Student: The binder covers a surface made mostly of loops on a cupin type-2 domain-containing protein from Alistipes.

The target sequence is MSDGKGPTAERIAASSSSWNGEPLPAYPAGRPLVSLLRILIPPHARLEEHFHPVVNAGVVLRGELTVVAGNGTERTFRPGEGIVEMVGTLHYGENRGDDEVELVMFYAGAEGVPLSVKSEP

The starting design, a 91-residue minibinder, is GIPPATPGQMDRVLRLLSELRSAARALPARLLSLMARLFLENLREEEGIQLSPSEVREFYRRLRRSARTRRDREFTRAFYDVGMEVARAAQ

Computed backbone of the complex, before any changes:
Amino acid sequence: MSDGKGPTAERIAASSSSWNGEPLPAYPAGRPLVSLLRILIPPHARLEEHFHPVVNAGVVLRGELTVVAGNGTERTFRPGEGIVEMVGTLHYGENRGDDEVELVMFYAGAEGVPLSVKSEP
Amino acid sequence: GIPPATPGQMDRVLRLLSELRSAARALPARLLSLMARLFLENLREEEGIQLSPSEVREFYRRLRRSARTRRDREFTRAFYDVGMEVARAAQ
């Protein structure tokens, strides 16, 4: 017990729906193109409004990330929390705090399909 | 001016468009033009390919023939409308 710590695994997210309850679409049928992004958001910064055409999920490593959907629904994610992000819904991420936000996002993509699309050019 | 796309480039663009149309099945119809616009912008900036109006019409015809769902047809139309706008502006 006290000295026998072996490898562990913790499920930090598992869902067929995004964090706001919307059903996720199927994965693309074509040749996959997996992407991992390390995203750093300075204190008090807001990312541009966008949507994702592909399933994406990740984890907050540092800071607190607030995600705001176009209808005003929002959720704040803390370090260690998993994010199953919206697909096809306009939103933006925002760092309302005084610490840098760092997160890693995985995208289940396909060649030729962008990871995100901004609402304004 | 704008050099014409090679046959190999046309084949590659068709493959990429087909994947984009497939991904579009998961999206609300109102977002399809934004996705088509980004695709065309990326094609120009990253691949050096600016589609002419005649090339946009050719891709439209090919996508139209293979469309299987209402969303496929909606994407194909959005691609055509944006593609023609962009192609004419580049002349």
């Amino acid at each position: 017990m006290s000295d026998g710590k072996g490898p562990t695994a913790e499920r930090i997210a598992a869902s067929s729906s995004s964090w706001n309850g919307e059903p996720l679409p199927a994965y693309p049928a074509g040749r996959p193109l997996v992407s991992l992004l390390r995203i750093l958001i300075p204190p008090h910064a807001r990312l541009e409004e966008h949507f994702h055409p592909v399933v994406n999920a990740g984890v907050v490593l540092r800071g607190e990330l607030t995600v705001v959907a176009g209808n005003g629904t929002e959720r704040t994610f803390r370090p260690g929390e998993g994010i199953v992000e919206m697909v096809g819904t306009l939103h933006y991420g925002e760092n309302r705090g005084d610490d840098e936000v760092e997160l890693v996002m995985f995208y289940a993509g396909a060649e030729g399909v962008p990871l995100s699309v901004k609402s304004e050019p | 001016g704008i050099p014409p796309a090679t046959p190999g480039q046309m084949d590659r663009v068709l493959r990429l468009l087909s994947e984009l149309r497939s991904a579009a099945r998961a999206l609300p119809a109102r977002l399809l033009s934004l996705m088509a616009r980004l695709f065309l912008e990326n094609l120009r900036e990253e691949e050096g390919i600016q589609l002419s109006p005649s090339e946009v019409r050719e891709f439209y015809r090919r996508l139209r023939r293979s469309a299987r769902t209402r969303r496929d047809r909606e994407f194909t139309r959005a691609f055509y409308d944006v593609g023609m706008e962009v192609a004419r502006a580049a002349q």

What are our comparisons based on?

Tutor: Every structure and outcome here is a computed prediction, not a measurement. Each round is compared with the baseline, the best design so far.

Student: Binder L38, in helix 2, rests against target P114 and V117. I'd welcome your opinion on whether L38→Q pushes predicted affinity up or down.

Tutor: Up, by a lot, and this becomes the baseline. Q38 keeps both contacts, and binder M35 now reaches target V117. The site may suit a polar tip near the target's backbone, though these contacts alone don't explain so large a gain.

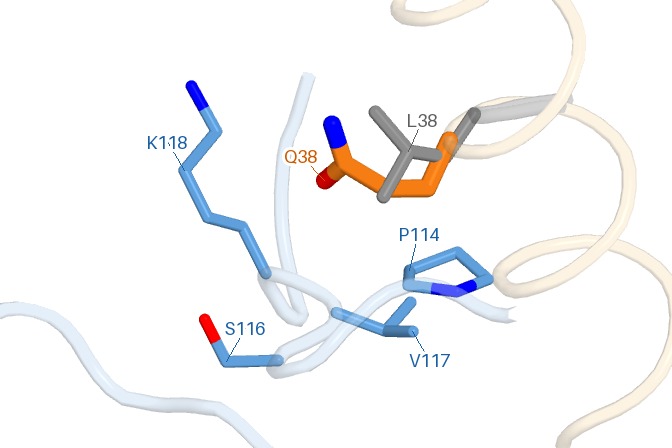
L38→Q near target P114, V117 and K118, with the old side chain gray, the new one orange and target residues blue. These views use one predicted model apiece and draw its polar contacts as dashes; some don't hold up in repeat predictions, and the text doesn't count them.

Student: Q38 now sits against target P114 and V117. Is the Q38→M variant predicted to be the better binder?

Tutor: No, predicted worse, so Q38 stays. Methionine touches the same pair, but binder M35 loses target V117. A flexible, greasy chain apparently can't stand in for the amide.

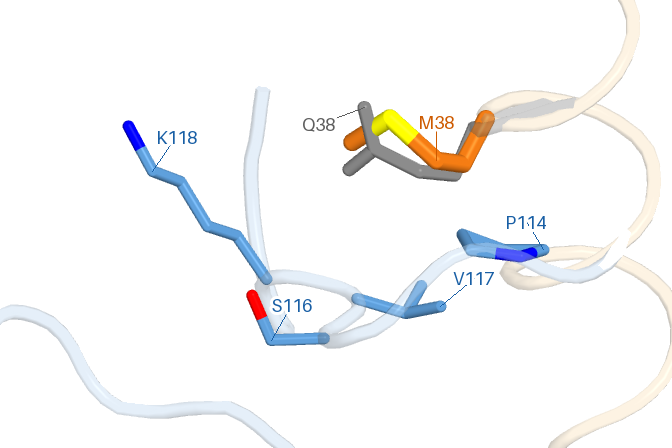
Q38→M beside target P114, S116, V117 and K118.

Student: Binder A26, in helix 1, touches target P25. How's predicted binding affected by A26→W?

Tutor: It isn't, really, and we keep alanine. Tryptophan touches P25 and adds the target's own A26, so the extra contact seems to be worth little here.

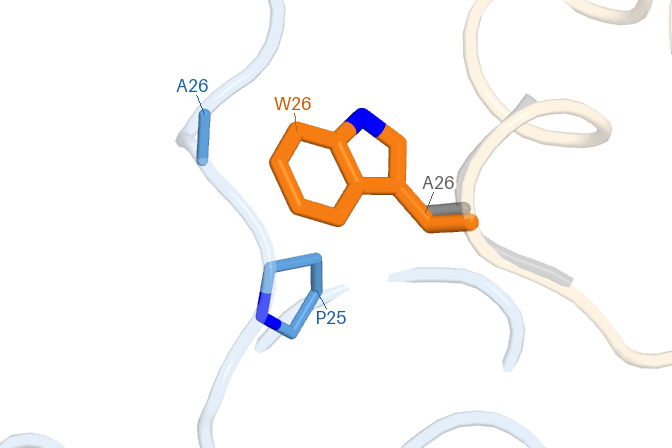
Binder A26→W with the target's P25 and A26.

Student: Binder L34, in helix 2, lies against target F51 and S119. Does L34→E impair modelled binding?

Tutor: Yes, it's predicted to be impaired, so L34 remains. Glutamate trades both contacts for a hydrogen bond to the backbone of target E120. Bringing a negative charge near an aromatic ring and another glutamate may cost more than that bond returns.

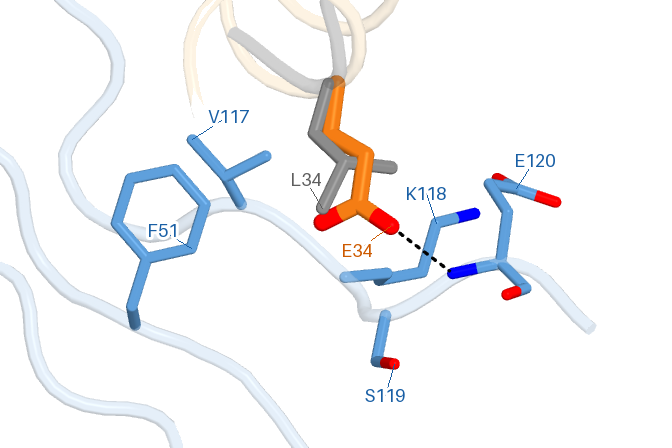
L34→E near target F51, S119 and E120.

Student: Binder L31, also in helix 2, nestles among target F51, G88 and L90. Does L31→I move expected affinity up or down?

Tutor: Down, sharply, and the baseline stands. Isoleucine keeps only F51. Binder L27 loses target F51, binder P28 loses target G88, and binder M35 shifts from target P53 to F51. Isoleucine is leucine's size but branches closer to the backbone, which probably upsets the fit of the whole cluster.

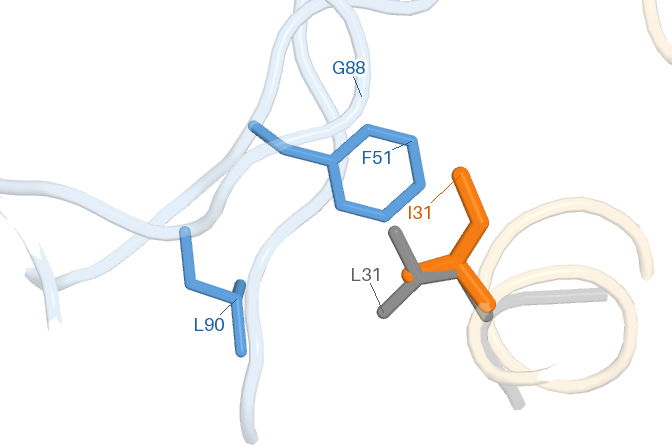
L31→I with target F51, G88 and L90.

Student: Binder L27, in the loop between the helices, touches target F51 and P53, while Q38 meets target P114 and V117. Is the variant with L27→K and Q38→Y predicted to bind better?

Tutor: No, predicted far worse, and neither mutation is kept. The binder can't be placed reliably, so there are no new contacts to describe. A charge on a nonpolar patch or a bulky ring at 38 could each be responsible.

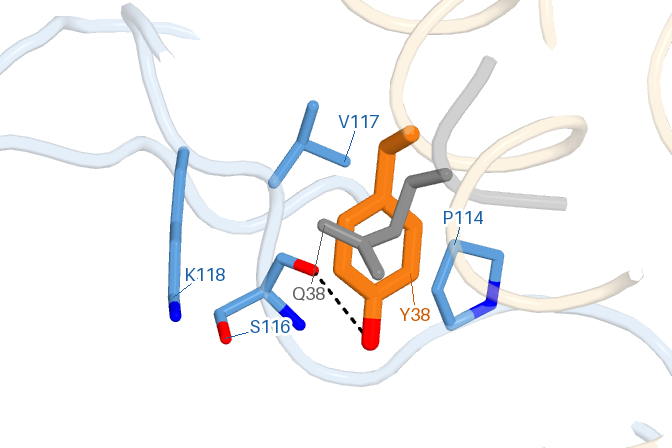
Q38→Y and target P114, S116, V117 and K118.

Student: Binder L16, in helix 1, touches target E111 and G112, and M35, in helix 2, touches target P53 and V117. How's computed binding affected by L16→Y with M35→L?

Tutor: Positively, and both join Q38 in the baseline. Y16 keeps the same partners, while L35 lies against target P53 and P114. The gain comes even though binder R12 loses its salt bridge to target E111 and binder A23 eases away from target V113. Leucine may fit well between the prolines, or tyrosine may cover the loop better, but this round can't separate them.

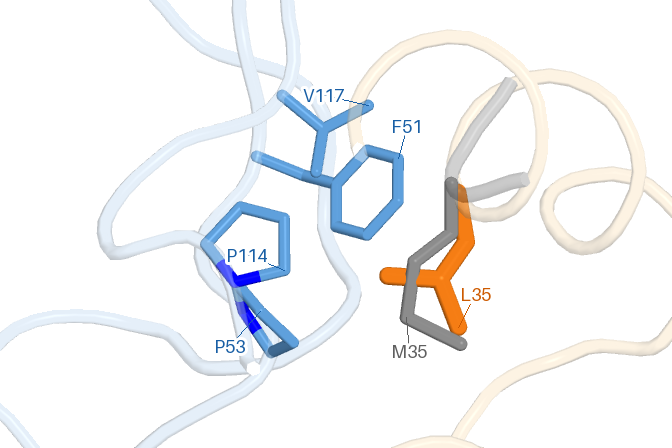
M35→L among target F51, P53, P114 and V117.

Student: Back to binder L34, against target F51 and S119. Does L34→A impair predicted binding?

Tutor: No; it's left about intact in the prediction, and the baseline keeps leucine. Alanine touches target E120 instead, and binder R37 loses target P121. Leucine's bulk seems dispensable, which suggests that glutamate's trouble was its charge more than the lost packing.

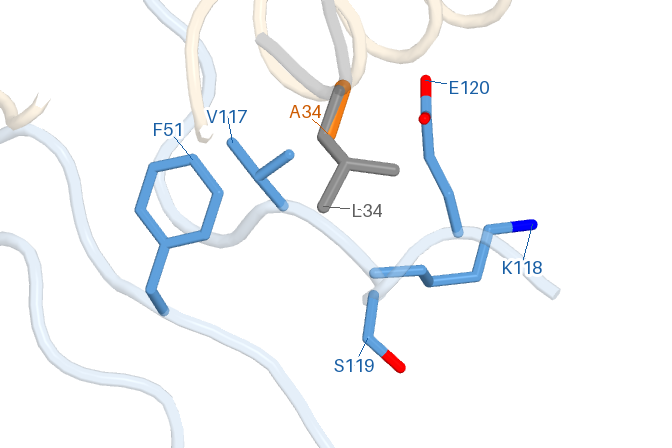
L34→A near target F51, S119 and E120.

Student: Binder A26 still touches target P25. Would you say A26→V pushes predicted affinity up or down?

Tutor: Neither direction, it seems, so alanine stays. Valine touches P25 too, and binder A23 regains target V113. With small, branched and large side chains all comparable, this position probably contributes little.

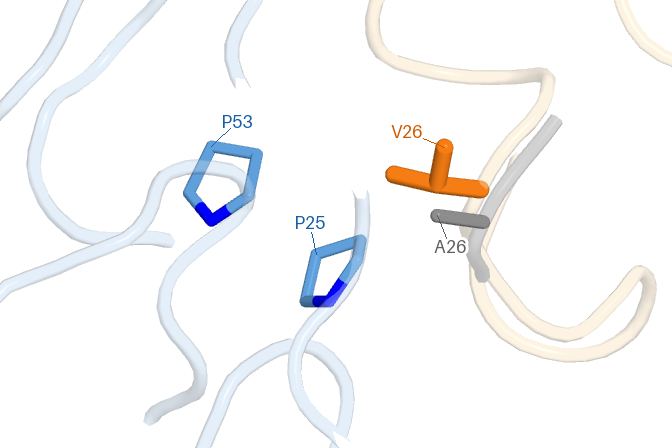
A26→V with target P25 and P53.

Student: Binder E19, in helix 1, rests on target A110, and L35 on target P53 and P114. Is the variant with E19→R and L35→P predicted to be the better binder?

Tutor: No, predicted much worse, and both are dropped. No trustworthy arrangement of the complex emerges. Proline lacks the backbone hydrogen that a helix uses for bonding, so I suspect it disrupts helix 2, but arginine may share the blame.

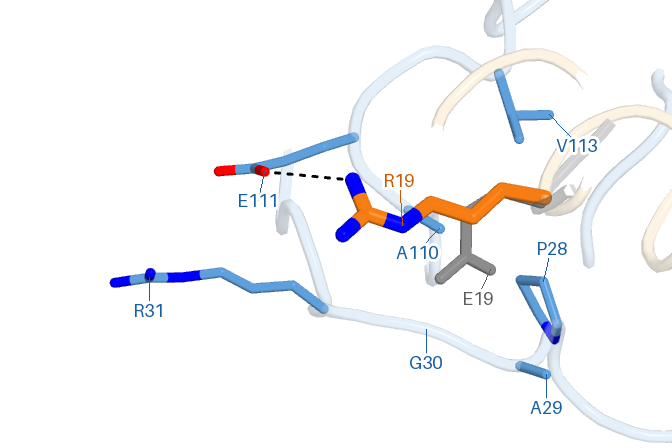
E19→R near target R31, A110 and E111.

Student: In this baseline, binder Q38 touches target P114 and V117 and also hydrogen-bonds to the backbone of target K118. How's modelled binding affected by Q38→I?

Tutor: Negatively, and strongly so; glutamine stays. Isoleucine still meets P114 and V117 but can't make the hydrogen bond. Leucine, methionine and isoleucine all reach that pair and all trail glutamine, which points to the amide as the useful part.

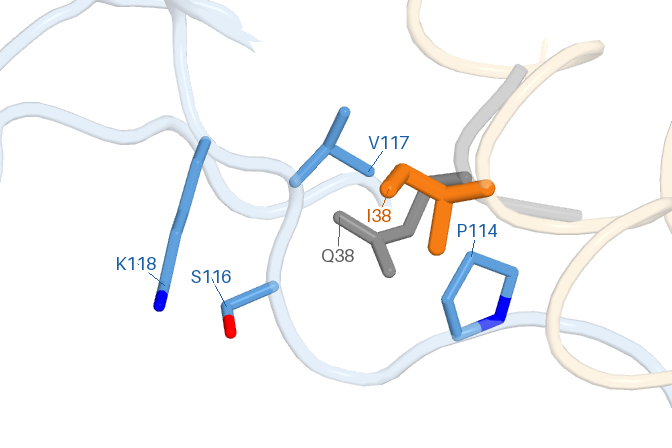
Q38→I beside target P114, V117 and K118.

Student: Binder Y16 covers target E111 and G112. Does Y16→M impair expected binding?

Tutor: No; predicted binding is essentially unchanged, and Y16 is retained. Methionine covers the same residues, so the ring seems unnecessary. That hints that L35 mattered in the earlier pair, without proving it.

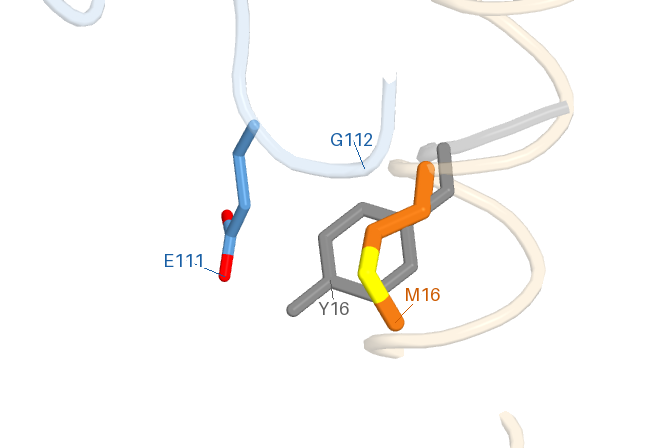
Y16→M with target E111 and G112.

Student: Binder A23, in helix 1, only grazes target P53 and V113. In your view, does A23→H send computed affinity up or down?

Tutor: Neither, apparently, and the baseline is unchanged. Histidine settles against the target's P28 and V113. There seems to be room for a ring, but filling it brings no clear benefit.

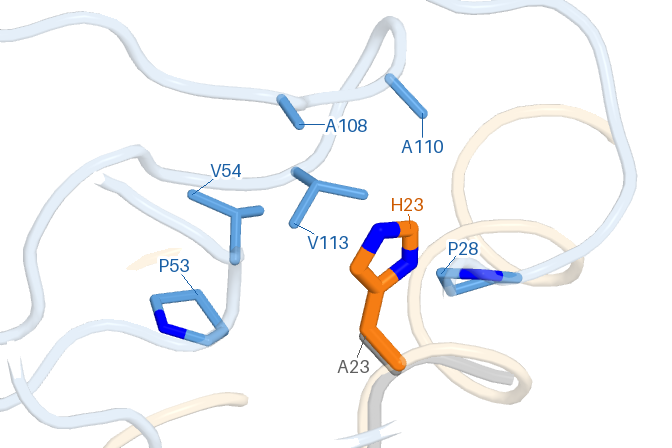
A23→H among target P28, P53 and V113.

Student: Binder E19 lies against target A110. Is the E19→N variant predicted to be the better binder here?

Tutor: Yes, predicted better, and N19 enters the baseline. It keeps A110 and hydrogen-bonds to the backbone of target E111. Binder S22 now touches target P28 and A29 too, with a hydrogen bond to the A29 backbone. A shorter, neutral side chain may let the helix sit closer while removing repulsion from E111.

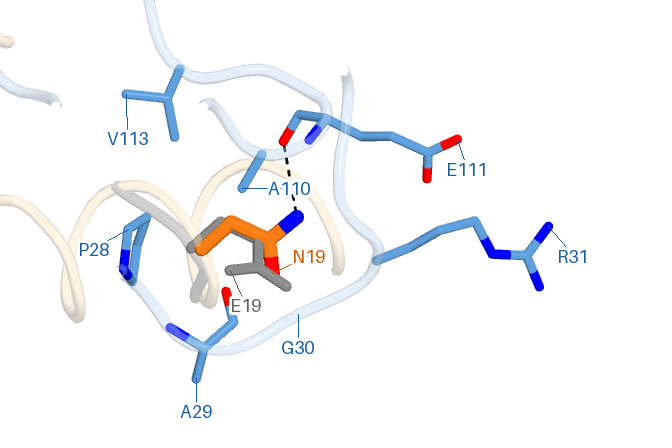
E19→N near target P28, A29, A110 and E111.

Student: Binder Y16 touches target E111 and G112, and L31 touches target F51, G88 and L90. How's predicted binding affected by Y16→Q with L31→V?

Tutor: Negatively, so neither is carried forward. Q16 keeps its partners, but V31 holds only F51. Binder S22 loses its contact with target P28, while binder R15 gains a salt bridge to target E111. Valine gives up the same two partners that isoleucine did, making it the likelier cause, though the mutations aren't separated.

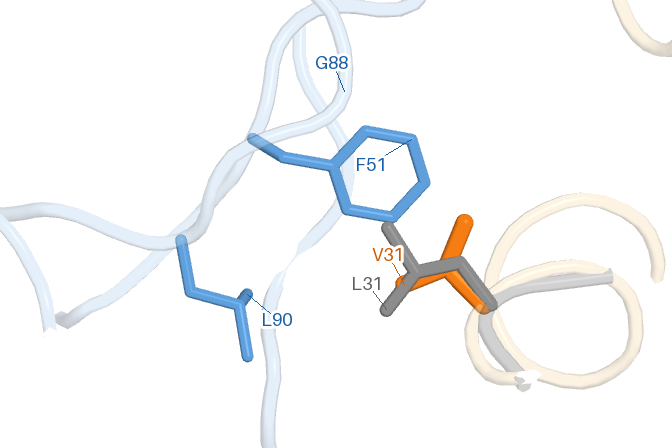
L31→V with target F51, G88 and L90.

Student: Binder L20, in helix 1, meets target V113, and L27 meets target F51 and P53. Do L20→M and L27→H together impair modelled binding?

Tutor: Yes, predicted binding is impaired, and both leucines stay. M20 keeps V113 and adds target P114. H27 leaves F51, touches target P53 and V87, and hydrogen-bonds to the P53 backbone. Binder P28 loses target G88, and binder L31 loses target L90. Loosening the cluster around F51 plausibly outweighs the new contacts, although M20 could contribute.

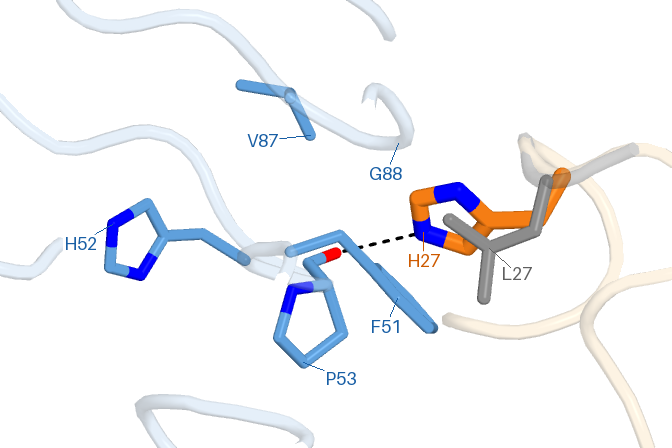
L27→H near target F51, P53, V87 and G88.

Student: Which design comes out best overall?

Tutor: The one carrying L16→Y, E19→N, M35→L and L38→Q. It is predicted to bind far better than the start, and its interface is modelled with confidence.

Its sequence is GIPPATPGQMDRVLRYLSNLRSAARALPARLLSLLARQFLENLREEEGIQLSPSEVREFYRRLRRSARTRRDREFTRAFYDVGMEVARAAQ

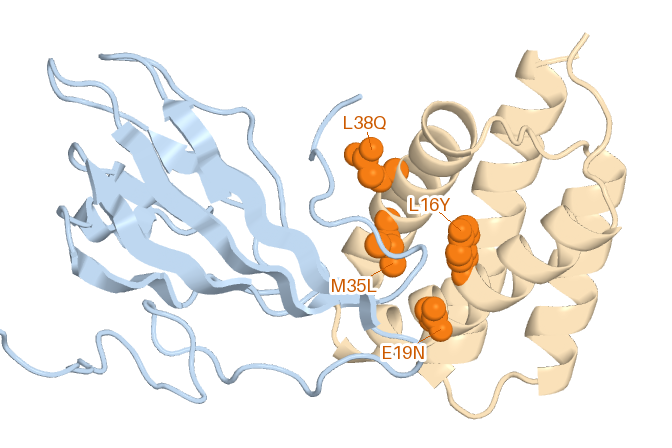
The whole final complex, with the target pale blue, the binder pale orange and the side chains that differ from the start as orange spheres.

Student: So what does this target want from a binder?

Tutor: The predictions favor a nonpolar cluster, with binder L31 against target F51, G88 and L90, binder L27 against target F51 and P53, and binder L35 between target P53 and P114. The case for L31 is clearest, since the other two change only in paired mutations. They also favor neutral amides that reach the target's backbone: binder Q38 to target K118, and binder N19 to target E111, with binder S22 bonding to target A29 alongside.

Binder positions 23 and 26 tolerate larger side chains without gain, 16 accepts tyrosine or methionine, and 34 accepts leucine or alanine. The predictions argue against branching next to the backbone at 31, nonpolar residues at 38, and glutamate at 19 or 34. Less certainly, they warn against lysine or histidine at 27 and proline within helix 2.